# A nanobody against a ParB-like nuclease domain-containing protein

The binder covers a largely helical surface of a ParB-like nuclease domain-containing protein from Cytophagales. This surface joins a charged helix near the target's C-terminus to a neighbouring patch of helix ends and loops.

Target sequence: MNLKAQLLELIKAEELDLLSSHKTLSLPVIERIYKKMRLNLRFGSIQVDKDIILNGHHRYLASRLANFPVDQVPGIKTAAKELIEWQNVELVEDDWDTEAKIRYLNKEDARYNDMSLEELLAKLDTIN

Starting nanobody: QVQLQESGGGLVQAGSSLRLACAATGSISSFNAMGWYRQAPGKQRGMVAIIKSSGGTVYADSVKGRFTISRDNAKNTVYLQMNSLKPEDTATYYCHALRVRGLYPRGGPYEYWGQGTQVTVSS

Predicted complex (target, then binder):
Amino acid sequence: MNLKAQLLELIKAEELDLLSSHKTLSLPVIERIYKKMRLNLRFGSIQVDKDIILNGHHRYLASRLANFPVDQVPGIKTAAKELIEWQNVELVEDDWDTEAKIRYLNKEDARYNDMSLEELLAKLDTIN
Amino acid sequence: QVQLQESGGGLVQAGSSLRLACAATGSISSFNAMGWYRQAPGKQRGMVAIIKSSGGTVYADSVKGRFTISRDNAKNTVYLQMNSLKPEDTATYYCHALRVRGLYPRGGPYEYWGQGTQVTVSS
């Protein structure tokens, strides 16, 4: 069963306690975060207003799929955000991150977790 | 229940060699990676060497050429051969094992740590 199918199962089972403010999300981005969570990497807090995610949608979905906690902090209020039910969010195969962005995020995620980039890359290599 | 037990630490002179061993309960072939980490007083714990299930190895820059990680699946043991020891290698050395069961099943991640063995290198 692939990543998209597992996420759709979570949505159908109503296991998501927050709501989206985005209409589309990138499956490759979610998958990279998910793999890191499967290696016990922590991520920064997501931003939430009431029960609507303002920032951190990919981290949220990855965290729910991995059953791995991510903290929430109040977001800065902006103009009214559109509420998007998860059934209406499109999970796209298009990779929103460039190779340069992926390398940058690997460095930052390793740093955030007190590990070297070389250590993170070695561990990522073992899960496929 | 996996348990890791380190041995082989001690006090040695600079330039000496030591061999650390990490014995595991159960089969080490089931881990995605095993490795050695070290922590000196006042410093964060850092990777020294990792051996992947594939047999591939990764080393911290500070130990390349001096340290060698290896495994013996029949003995359920991972080794760290430490040559040309320097005072900067003084630390508590911890064995680590990582298991992640498949990419999409939700079992894991499981990390296991030994209690540590002290290595002290005097100048």

Numbering runs sequentially along each chain, not by an antibody scheme. Every structure and outcome here comes from computation, with nothing tested experimentally.

Initially, the binder's framework, CDR1 and CDR2 meet target E118 to T126, while CDR3 reaches the patch around target R38. Each mutant is compared with the baseline, the best design so far.

## G to P at position 102, P to A at position 109

What follows from moving a proline within CDR3?

Prediction: Binding is improved, and this mutant becomes the baseline. Binder P109 rested against target R38, L39 and N40. A109 stays against L39 and hydrogen-bonds through its backbone to R38 and N40, plausibly helped by the amide hydrogen that proline lacks. P102 gives up glycine's backbone bond to target R38 but may stiffen the loop. Neither change can be credited alone.

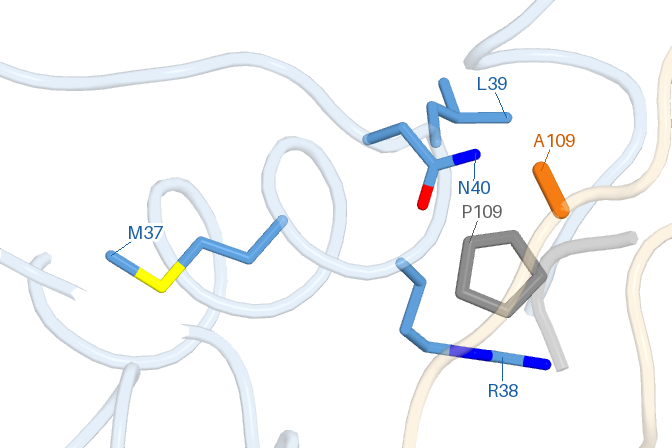
P to A at position 109 beside target M37 to N40, with the old side chain gray, the new one orange and target residues blue. The close-ups each come from a single predicted structure, whose polar contacts are dashed; the text counts only contacts that most of the models share.

## A to Q at position 109

How does a longer, polar side chain fare here in CDR3?

Prediction: Affinity falls sharply. Q109 keeps none of alanine's contacts with target R38 to N40. The binder repositions, and its N32 leaves target T126. New contacts from binder R101 apparently cannot compensate.

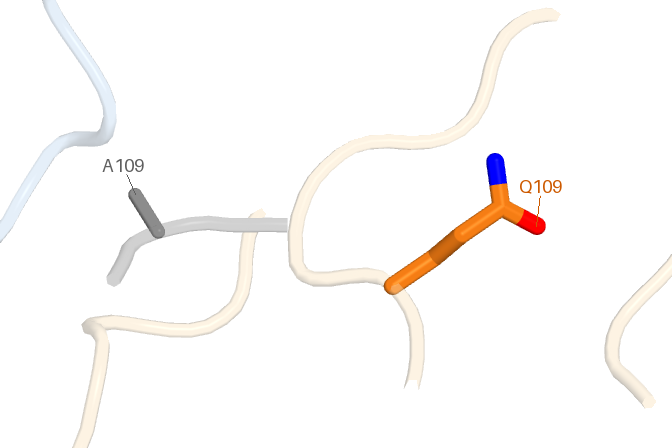
A to Q at position 109, with the old binder laid onto the new pose and no target residue near enough to draw.

## N to I at position 32

What does a branched hydrocarbon do in CDR1?

Prediction: The change is strongly deleterious. Binder N32 lies against target T126 and hydrogen-bonds to its backbone, which isoleucine's side chain cannot do. The mutant has no reliable modelled placement, so this explanation is tentative.

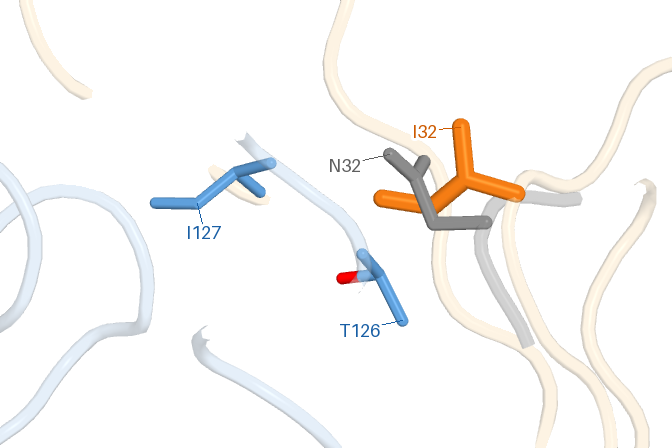
N to I at position 32, near target T126 and I127.

## N to H at position 32

And what about a polar ring at the same site?

Prediction: Binding is greatly reduced, with the docking uncertain. Histidine can form hydrogen bonds, so the failure of both replacements suggests that asparagine's size and geometry matter beside target T126.

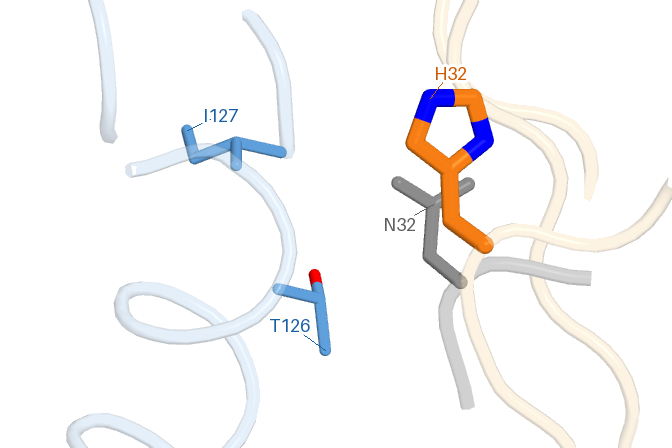
N to H at position 32, near target T126 and I127.

## L to Y at position 103, A to F at position 109

What is the effect of two aromatic rings in CDR3?

Prediction: The pair is neutral and is not kept. Binder L103 only grazed the target, whereas Y103 lies against Y34 and A66. F109 contacts target L39 and N40 but lacks alanine's backbone bonds. Added packing may offset lost hydrogen bonding.

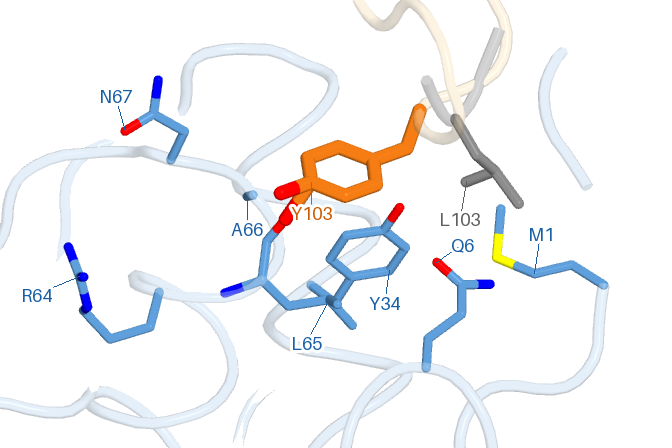
L to Y at position 103, with target residues including Y34, L65 and A66.

## V to M at position 58, L to V at position 103

What happens when a CDR2 side chain lengthens and a CDR3 one shortens?

Prediction: Together they weaken binding. M58 retains valine's contact with target A122 and adds D125, while V103 loses leucine's faint contacts. The binder shifts, breaking the bonds from its N32 and Y37 to target T126 and E119, respectively. Either change could be responsible.

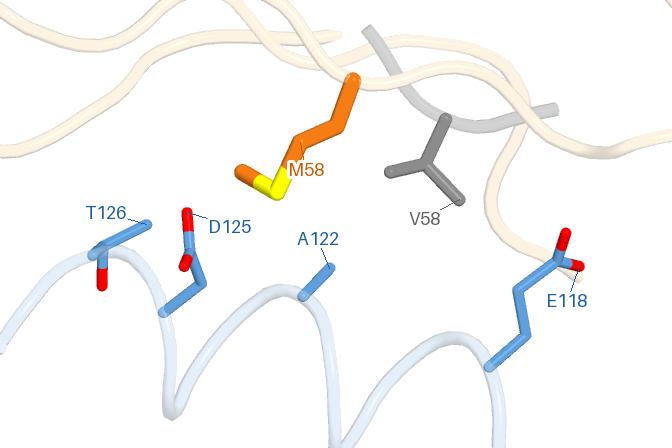
V to M at position 58, beside target E118, A122, D125 and T126.

## R to L at position 101, A to V at position 109

How do two aliphatic replacements affect CDR3?

Prediction: Affinity drops. L101 preserves arginine's backbone bond to target R38. V109 touches R38 but loses alanine's backbone bonds, and binder L98 leaves target K123. These losses are a plausible cause, although removing the arginine may also matter.

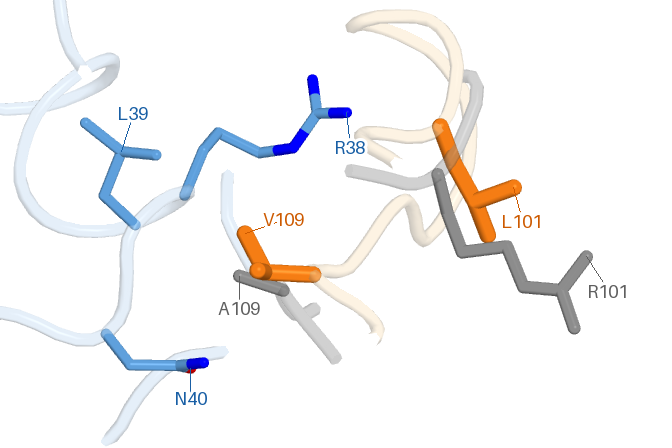
R to L at position 101 and A to V at position 109, near target R38, L39 and N40.

## G to D at position 107

What comes of adding a negative charge to CDR3?

Prediction: Binding is essentially unchanged, and the baseline stays. Binder G107 only brushes target R38 and A66. D107 finds no lasting partner, even with R38 nearby, so little seems gained or lost.

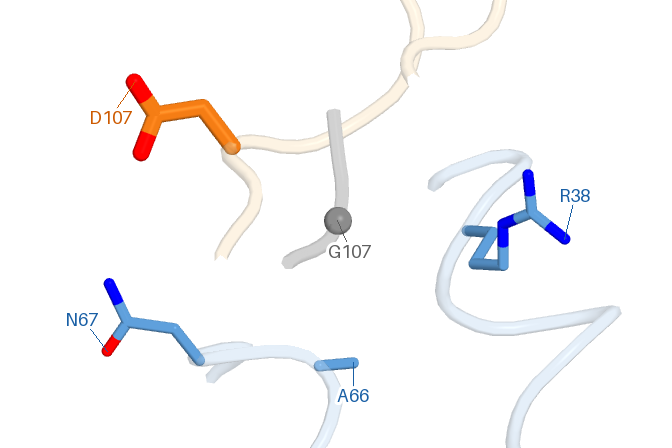
G to D at position 107, near target R38, A66 and N67.

## E to D at position 111

How much does the length of this CDR3 acid matter?

Prediction: The change is neutral and is not adopted. In the baseline, binder E111 forms a salt bridge with target K123, whereas the shorter D111 hardly reaches K123 or N40. The bridge therefore seems to contribute little.

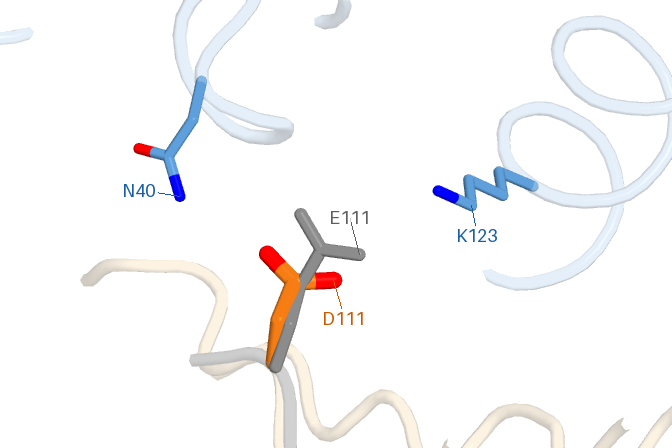
E to D at position 111, with target N40 and K123.

## V to A at position 58, L to M at position 98

What results from a smaller side chain in CDR2 and a more flexible one in CDR3?

Prediction: Affinity falls steeply, and no dependable complex emerges. Binder V58 and L98 sat against target A122 and K123, respectively. Both changes may loosen packing on this helix, but their effects cannot be separated.

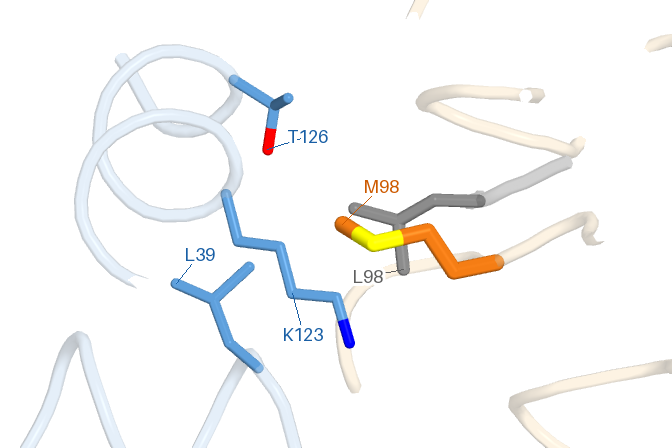
L to M at position 98, near target L39, K123 and T126.

## P to Y at position 105

What does exchanging this CDR3 proline for an aromatic residue do?

Prediction: It strengthens binding and joins the baseline. Binder P105 had no persistent contact. Y105 hydrogen-bonds through its backbone to target R38, and binder P102 gains such a bond too. The benefit may come from loop shape, since no packing by the new ring appears.

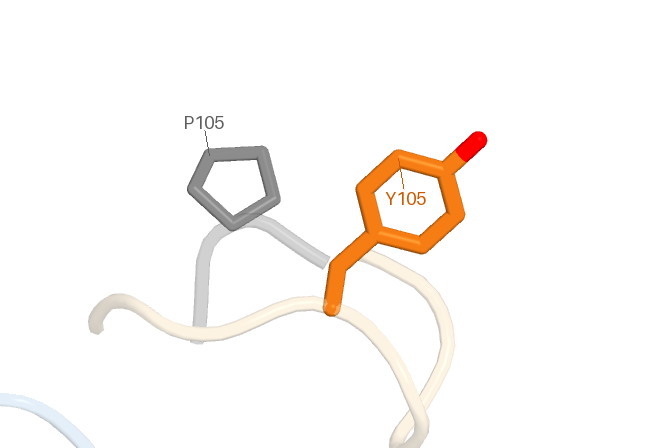
P to Y at position 105, with no target residue near enough to draw.

## K to R at position 52

How does a different positive side chain perform in CDR2?

Prediction: Binding is reduced. Like lysine, R52 forms a salt bridge with target D125 and touches T126, but it loses contact with A122. The slimmer lysine may fit the helix better.

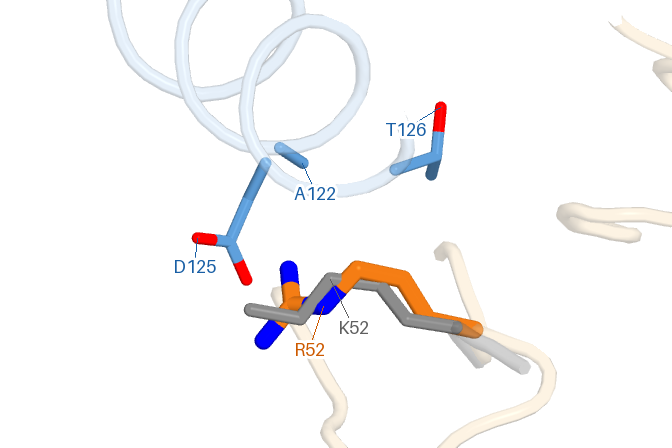
K to R at position 52, beside target A122, D125 and T126.

## Y to F at position 104

What follows from removing a hydroxyl group in CDR3?

Prediction: Affinity rises, and the change is carried forward. Binder Y104 only skimmed target M1 and Q6. F104 nestles among M1, N2, L3, Q6, Y34 and L65 and adds a backbone bond to Y34, although binder P102 loses its bond to R38. Without a hydroxyl to bury, the ring probably settles more readily into this partly hydrophobic patch.

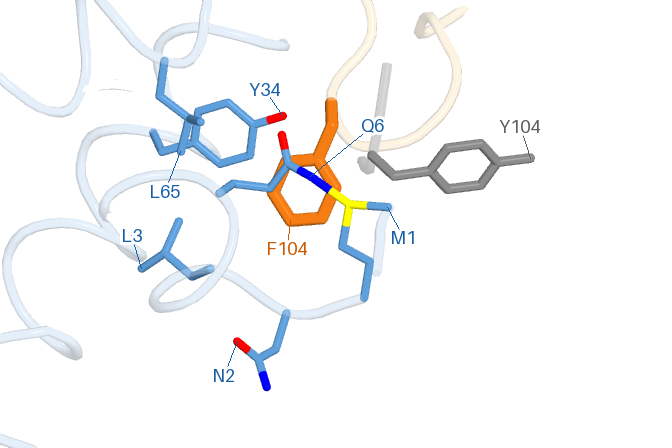
Y to F at position 104, among target M1, N2, L3, Q6, Y34 and L65.

## V to I at position 100, E to V at position 111

What is the effect of more hydrocarbon at these CDR3 sites?

Prediction: The pair is highly deleterious, leaving the binder's placement unresolved. Binder V100 lay against target R38 and I127, and E111 now bonded to N40. Crowding at 100 or lost polarity at 111 could explain the result, but neither is tested alone.

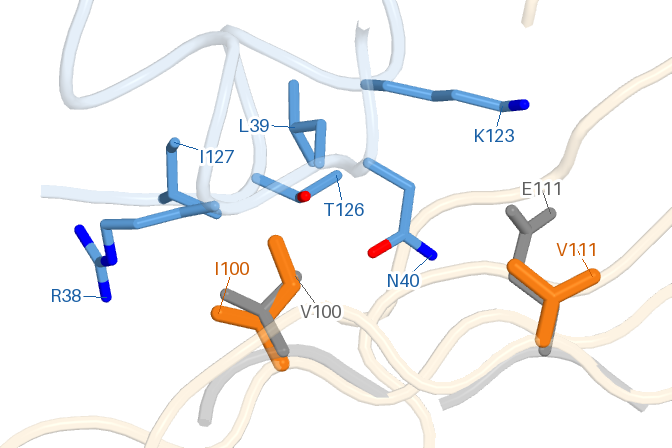
V to I at position 100 and E to V at position 111, laid onto the earlier pose near target R38, N40, K123 and I127.

## V to Y at position 58

How does a large ring fare at this CDR2 site?

Prediction: It weakens binding. Y58 keeps valine's contact with target A122 and trades E118 for a hydrogen bond to D125. However, binder N32 and Y37 lose their bonds to target T126 and K123, respectively, suggesting that the ring disturbs the wider fit.

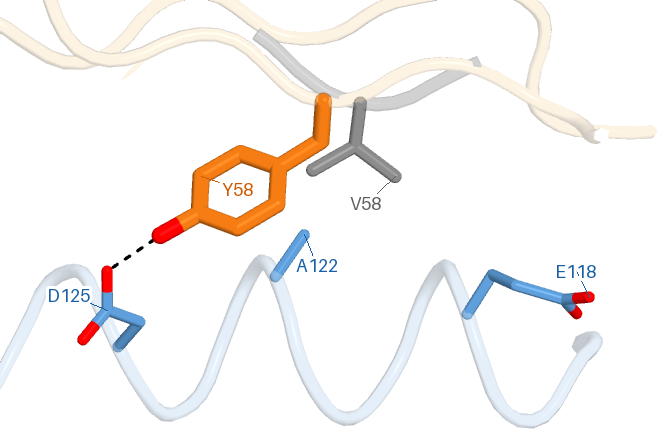
V to Y at position 58, beside target E118, A122 and D125.

## The best design

The best design combines G to P at position 102, Y to F at position 104, P to Y at position 105 and P to A at position 109. Its modelled interface is confident, and its predicted binding is much stronger than at the start.

Final sequence: QVQLQESGGGLVQAGSSLRLACAATGSISSFNAMGWYRQAPGKQRGMVAIIKSSGGTVYADSVKGRFTISRDNAKNTVYLQMNSLKPEDTATYYCHALRVRPLFYRGGAYEYWGQGTQVTVSS

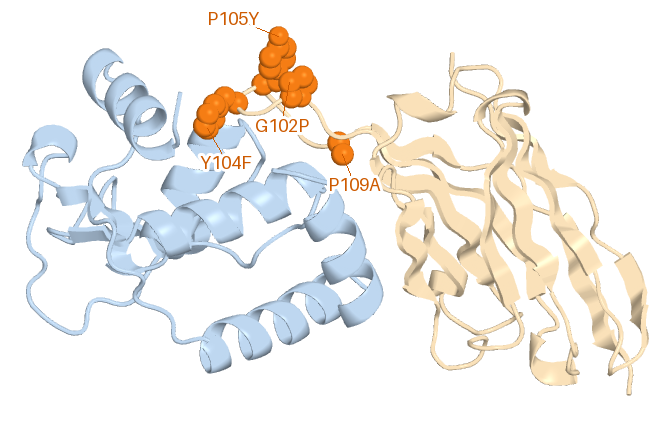
The final complex, with the target pale blue, the binder pale orange and the changed side chains as orange spheres.

## What this target wants

Along the target's C-terminal helix, the predictions favor keeping the original fit: binder N32 bonded to T126, K52 paired with D125, and compact V58 against A122. Binder Y37, M47, I50 and L98 complete this face, with V100 bridging target R38 and I127, though none of these is tested alone.

In CDR3, they favor phenylalanine at 104 against target L3, Y34 and L65, and backbone bonds to R38 and N40 from alanine at 109. Tyrosine at 105 is favored over proline, perhaps for loop shape, as it has no steady contact in the final complex. Aspartate is tolerated at 107 and 111, without predicted gain.

The changes to avoid are isoleucine or histidine at 32, arginine at 52, tyrosine at 58 and glutamine at 109. Extra contacts alone do not ensure better predicted binding, especially when existing hydrogen bonds are lost.